Interviewer: The target is a bacterial ferrous iron transporter FeoA-like domain-containing protein: MFIYRHRHHHRDTETDKTSLADIDDGQSGTIVSIFGGRALTKRLADLGLKEGTQIKVIGKTLFSGPVQIEVCGSRLALGRGLASKIIMELK

The starting binder is an antibody Fv: VH: QVQLVQSGAEVKKPGASVKVSCKASGYTSDDENAHWVRQAPGQGLEWMGRIEILLGFTKYAPRLQDRVTMTRDTSTSTVYMELSSLRSEDTAVYYCARHNWLTEDEYWGQGTTVTVSS VL: DVVMTQSPLSLPVTLGQPASISCKSSQSLLQFDGTNDLHWFQQRPGQSPRRLIYKASIRDSGVPDRFSGSGSGTDFTLKISRVEAEDVGVYYCMQIKQYPLTFGQGTRLEIK

Where do they meet?

Designer: The site centres on the target loop from Lys60 to Pro66 and extends to Asp22, Phe35, Ile87 and the helix around Arg80. H: and L: mark the binder's heavy and light chains, each numbered sequentially; unprefixed residues are the target's. All structures and outcomes here are computed, and none is measured.

Interviewer: Does phenylalanine in place of H:Leu54 leave affinity intact?

Designer: No, predicted affinity drops. This CDR-H2 leucine rests against Phe35 and Lys85, where a rigid ring may fit poorly, though the variant has no reliable pose to confirm that. The parent sequence, meaning the best design so far, changes only when a trial improves on it.

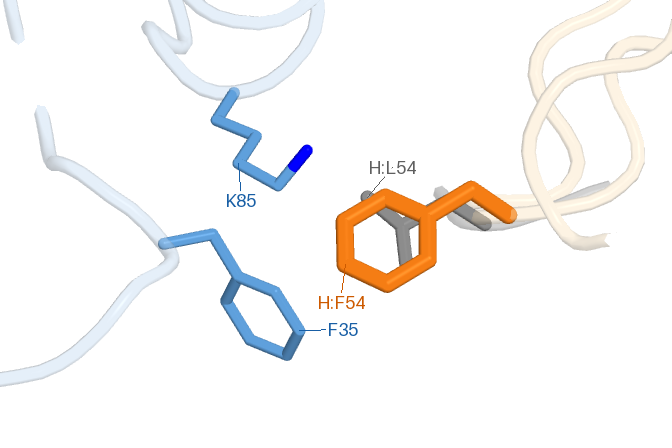
Phenylalanine in place of H:Leu54 near Phe35 and Lys85, with the old side chain gray, the new one orange and target residues blue. Throughout, dashed lines are the polar contacts of just the one model drawn; a bond that most other predictions lack is treated as absent in the text.

Interviewer: Describe the change with phenylalanine in place of both H:Arg50 and L:Leu101.

Designer: Predicted affinity falls sharply. In the parent sequence, H:Arg50 forms a salt bridge with Asp22, and L:Leu101 touches Phe63. Phenylalanine cannot form that bridge and might crowd Phe63, but the pose is uncertain and the two effects cannot be separated.

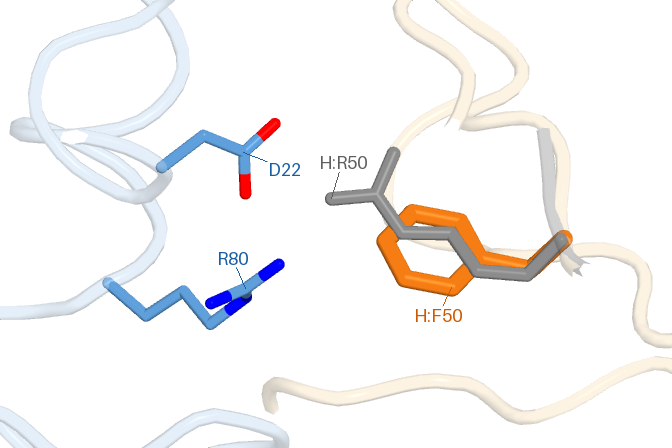
Phenylalanine in place of H:Arg50, laid onto the parent's pose, with Asp22 and Arg80.

Interviewer: With tyrosine in place of H:Phe57 and leucine in place of L:Tyr99, does the binder retain less affinity?

Designer: Yes, it is predicted to retain far less. H:Phe57 in CDR-H2 lies across Lys17, Thr18, Ser19 and Ile87, while L:Tyr99 in CDR-L3 meets Leu62. The new contacts are unresolved; either the added hydroxyl or the lost ring could be responsible.

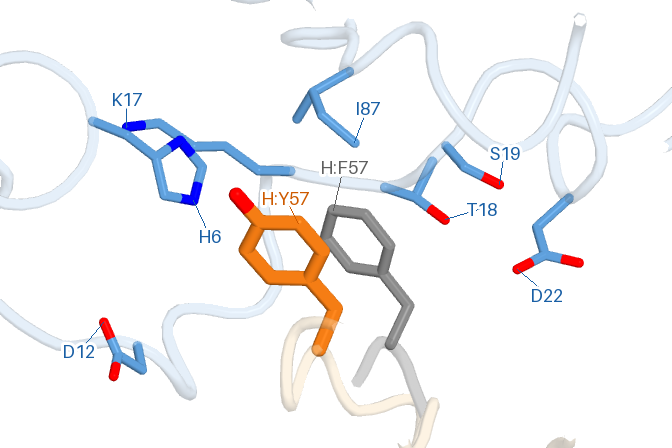
Tyrosine in place of H:Phe57, with Lys17, Thr18, Ser19 and Ile87.

Interviewer: With arginine in place of L:Ile96, does it hold on as well as before?

Designer: Yes, about as well in the prediction, so the parent sequence stays. Both side chains touch Phe63, arginine perhaps using its long hydrocarbon stem. The pose shifts: H:Asn33 and L:Tyr99 reach Phe63, while H:His99 leaves it, H:Lys59 leaves Asp22 and H:Trp101 leaves Ser64. These changes may cancel out.

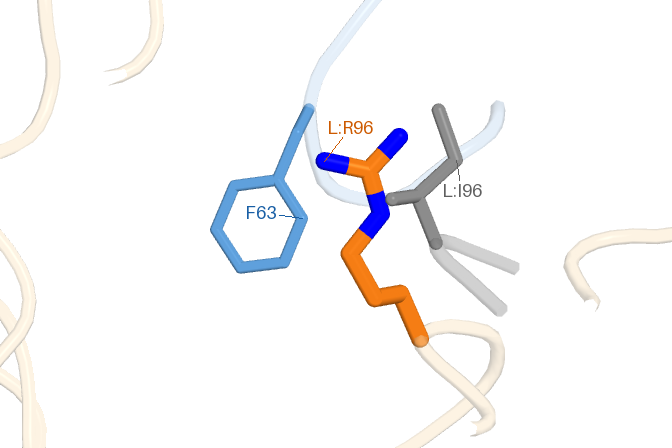
Arginine in place of L:Ile96, beside Phe63.

Interviewer: How would you categorise leucine in place of H:Phe57?

Designer: As strongly affinity-reducing, by prediction. No dependable pose emerges, but since leucine is also hydrophobic, the surface from Lys17 to Ser19 seems to need more, probably the ring's broad face.

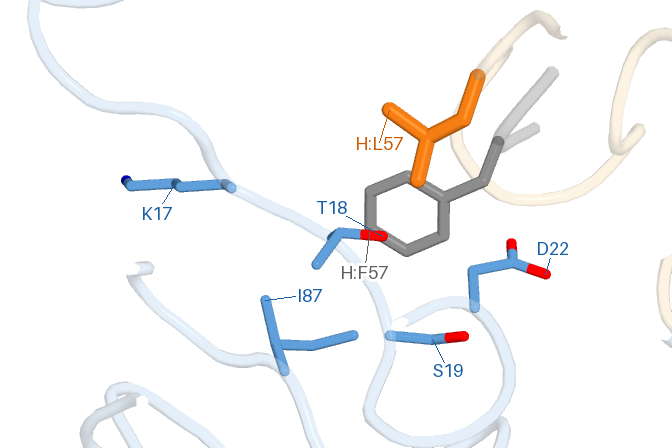
Leucine in place of H:Phe57, with Lys17, Thr18, Ser19 and Ile87.

Interviewer: Say what valine in place of L:Phe32 does to the interaction.

Designer: It greatly loosens the modelled interaction. This CDR-L1 ring covers Gly59, Lys60 and Pro66. Valine is probably too short to span them, although its placement is uncertain.

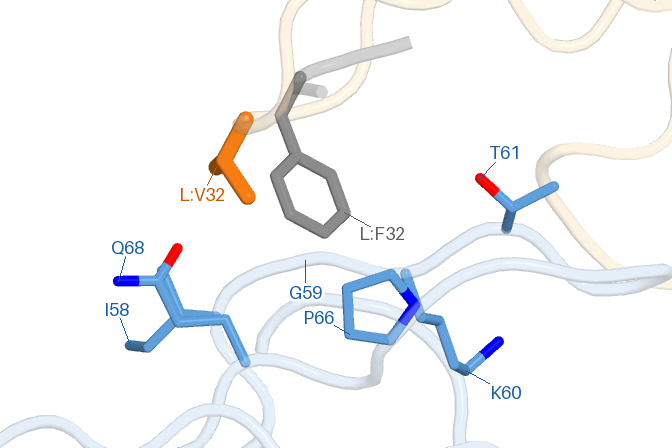
Valine in place of L:Phe32, with Gly59, Lys60 and Pro66.

Interviewer: Does isoleucine in place of H:Phe57 leave affinity intact?

Designer: No, computed affinity drops, and the pose is unsettled. Like leucine, this branched side chain apparently cannot replace a flat ring against Lys17, Thr18, Ser19 and Ile87.

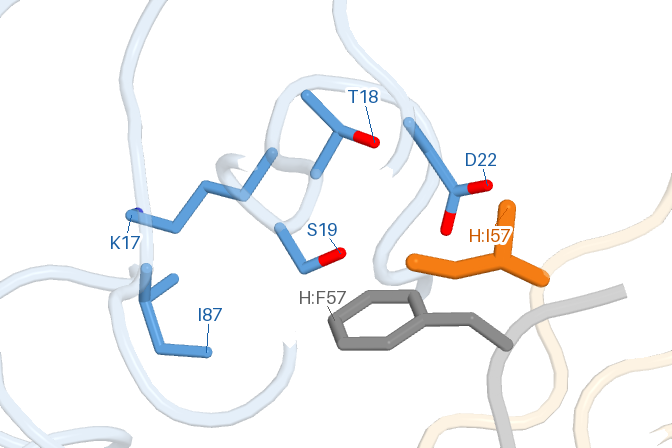
Isoleucine in place of H:Phe57, with Lys17, Thr18, Ser19 and Ile87.

Interviewer: Describe the change with arginine in place of L:Lys97.

Designer: Predicted affinity holds roughly steady. The CDR-L3 lysine only grazes Leu62, whereas arginine forms a salt bridge with Asp25. The cost of pulling both charges from water may offset their attraction. The mutation is not kept.

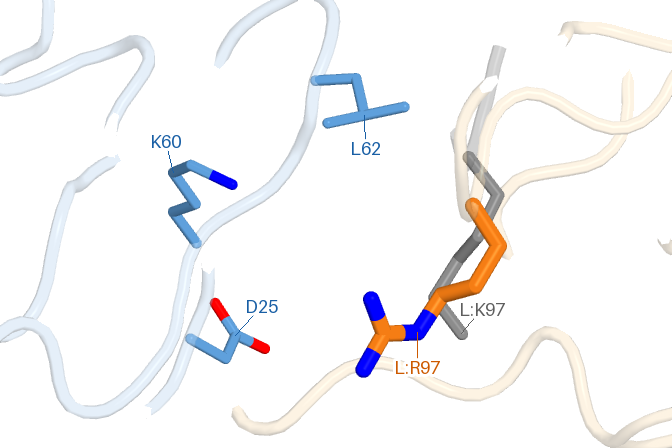
Arginine in place of L:Lys97, with Asp25, Lys60 and Leu62.

Interviewer: With threonine in place of H:Leu55 and leucine in place of L:Gln31, does the binder retain less affinity?

Designer: Yes, far less is predicted. H:Leu55 sits against Phe35 and Ile87, while L:Gln31 touches Thr61 and hydrogen-bonds to the Lys60 backbone. Threonine offers less hydrophobic surface, and leucine's side chain cannot make that bond. Either could matter, and the new pose is unclear.

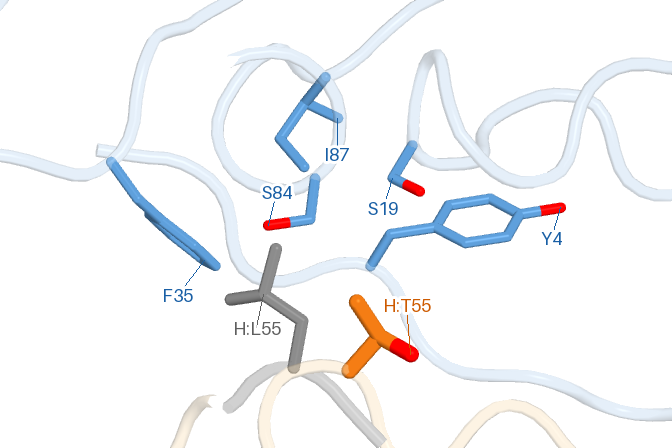
Threonine in place of H:Leu55, with Phe35 and Ile87.

Interviewer: With glycine in place of H:Leu54 and arginine in place of L:Lys97, does it hold on as well?

Designer: No, it is expected to hold on less well, and it has no trustworthy pose. Since the arginine alone is neutral, suspicion falls on glycine, which removes the side chain touching Phe35 and Lys85 and may make the loop floppier.

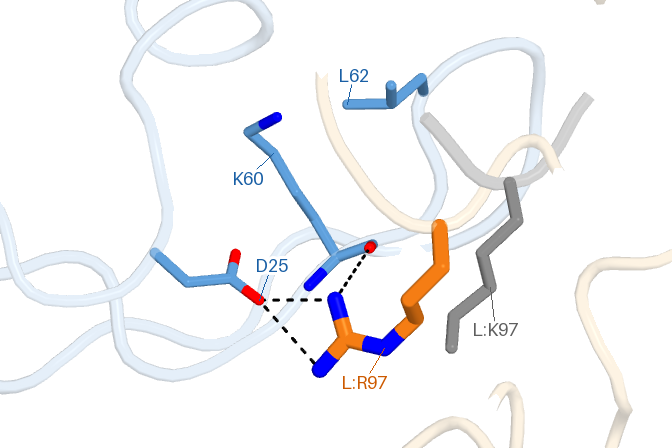
Arginine in place of L:Lys97, near Asp25, Lys60 and Leu62.

Interviewer: Categorise tyrosine in place of L:Leu101.

Designer: Strongly affinity-reducing, as computed. This CDR-L3 leucine surrounds Phe63 together with H:His35, H:His99 and L:Ile96. A bulkier ring with a polar tip may not fit that pocket, though its contacts cannot be assigned.

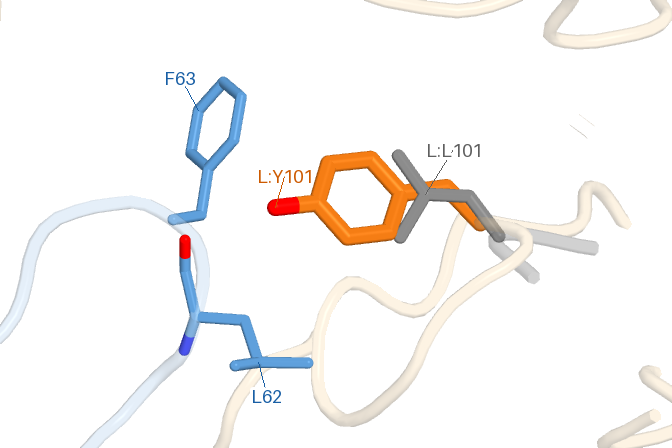
Tyrosine in place of L:Leu101, with Leu62 and Phe63.

Interviewer: What do tyrosine in place of H:Phe57 and aspartate in place of L:Ile96 do to the interaction?

Designer: They loosen it greatly in the prediction, leaving the pose in doubt. Aspartate would put a charge on a short side chain beside Phe63, and tyrosine's hydroxyl might disturb the fit along Lys17 to Ser19. Both variants carrying this tyrosine fare badly, but neither isolates it.

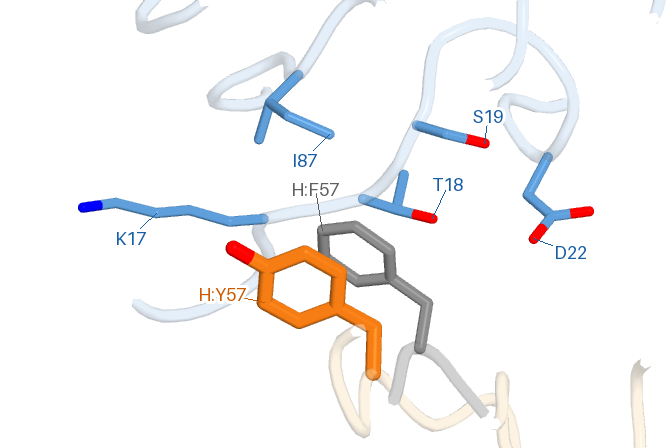
Tyrosine in place of H:Phe57, near Lys17, Thr18, Ser19 and Ile87.

Interviewer: Does tyrosine in place of H:Trp101 leave affinity intact?

Designer: Predicted affinity actually increases, and the mutation joins the parent sequence. The CDR-H3 tryptophan touches Ser64, Arg80 and Gly81; tyrosine keeps the first two and trades Gly81 for Ser84. The pose shifts, and L:Phe32 loses Pro66. The smaller ring may sit more comfortably against this polar stretch of helix.

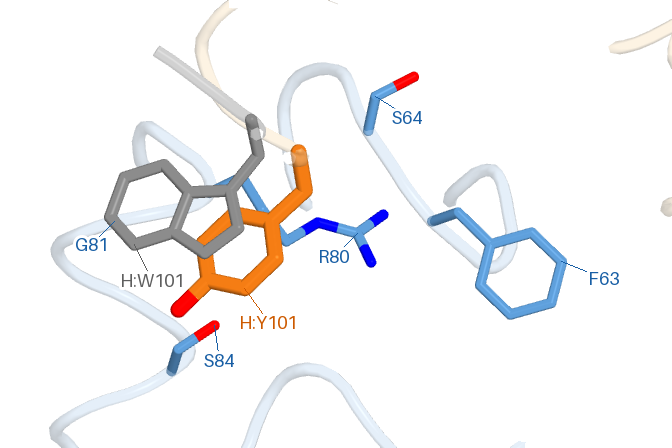
Tyrosine in place of H:Trp101, with Ser64, Arg80, Gly81 and Ser84.

Interviewer: Describe the change with tryptophan in place of L:Phe32.

Designer: Predicted affinity stays about level, so phenylalanine remains. In the current pose, either ring meets Gly59, Lys60 and Gln68. Taken with the valine trial, this suggests that an aromatic face matters here but enlarging it adds little.

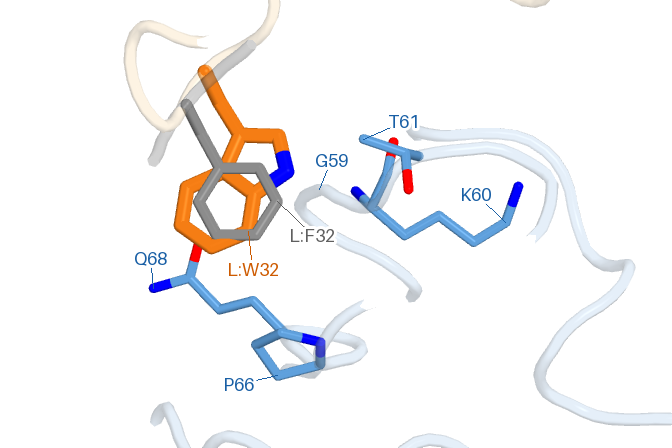
Tryptophan in place of L:Phe32, with Gly59, Lys60 and Gln68.

Interviewer: With aspartate in place of H:Glu104 and tyrosine in place of L:Asp33, does the binder retain less affinity?

Designer: No, it is predicted to hold far more, and both mutations carry forward. The shorter CDR-H3 acid keeps the hydrogen bond to Ser64. In CDR-L1, L:Asp33 has no consistent contact, whereas tyrosine lies against Pro66, and aromatic rings generally pair well with proline. As the pose shifts, L:His39 reaches Phe63, L:Lys55 hydrogen-bonds to the Ser64 backbone, and H:Tyr101 leaves Ser64. The new ring is a plausible contributor, but neither mutation can be credited alone.

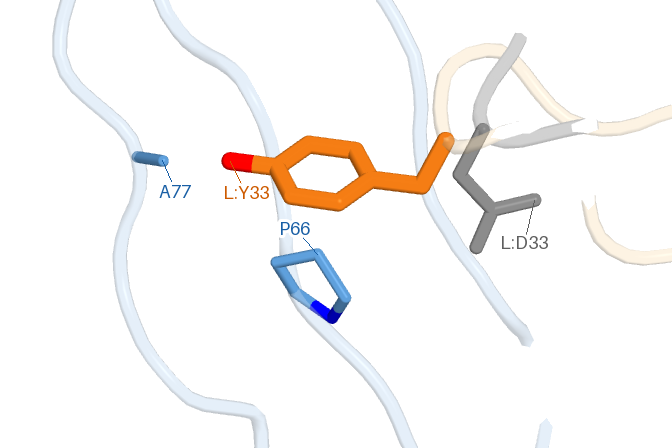
Tyrosine in place of L:Asp33, with Pro66 and Ala77.

Interviewer: With asparagine in place of L:Gln31, does it still hold on as well?

Designer: Yes, and even better in the model, so the mutation is kept. Asparagine still touches Thr61 but gives up the hydrogen bond to the Lys60 backbone. Meanwhile L:Phe32 gains Ile58, L:Tyr33 gains Lys60 and H:Leu102 gains Arg80. H:Phe57 loses Ile87, and the new contacts of L:His39 and L:Lys55 disappear. The shorter amide may let the neighbouring rings settle closer, though such mixed changes do not fully explain the gain.

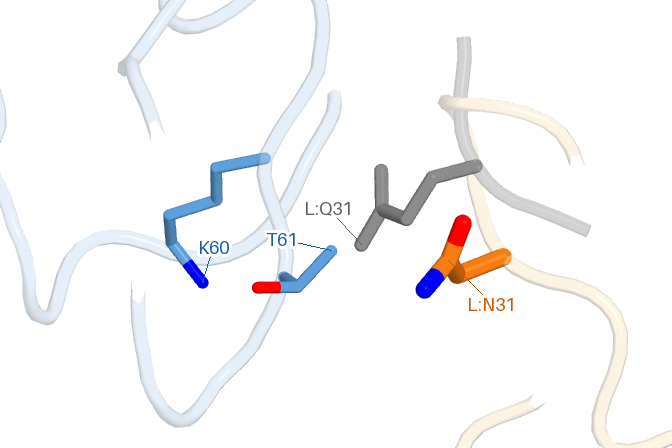
Asparagine in place of L:Gln31, with Lys60 and Thr61.

Interviewer: Which design is best overall?

Designer: The one carrying H:Tyr101, H:Asp104, L:Asn31 and L:Tyr33: VH: QVQLVQSGAEVKKPGASVKVSCKASGYTSDDENAHWVRQAPGQGLEWMGRIEILLGFTKYAPRLQDRVTMTRDTSTSTVYMELSSLRSEDTAVYYCARHNYLTDDEYWGQGTTVTVSS VL: DVVMTQSPLSLPVTLGQPASISCKSSQSLLNFYGTNDLHWFQQRPGQSPRRLIYKASIRDSGVPDRFSGSGSGTDFTLKISRVEAEDVGVYYCMQIKQYPLTFGQGTRLEIK

It ranks far above the start, and its interface is predicted with confidence.

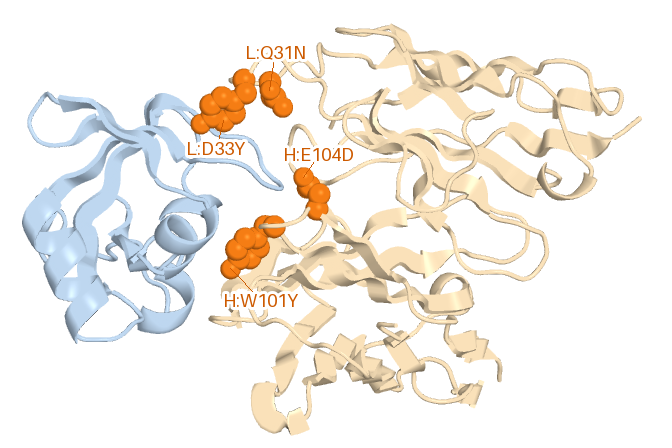
The final complex, with the target pale blue, the binder pale orange and side chains that differ from the start as orange spheres.

Interviewer: What does this target want from a binder?

Designer: The predictions favour a pocket for Phe63 built from H:His35, H:His99, L:Ile96 and L:Leu101, with L:Tyr99 beside Leu62. In CDR-H2 they favour leucines at H:54 and H:55 against Phe35, phenylalanine at H:57, and arginine at H:50 facing Asp22. In CDR-H3 they prefer tyrosine to tryptophan at H:101. CDR-L1 does best with a short amide at L:31 and rings at L:32 and L:33, the latter supported only together with aspartate at H:104, which bonds to Ser64.

They disfavour aliphatic replacements for the rings at H:57 and L:32, and aromatic bulk at H:54 or L:101. The evidence at H:50, H:55 and L:99 comes only from paired mutations, so it is less firm. An extra salt bridge to Asp25 brings no clear predicted gain, suggesting that fit matters more here than added polar bonds.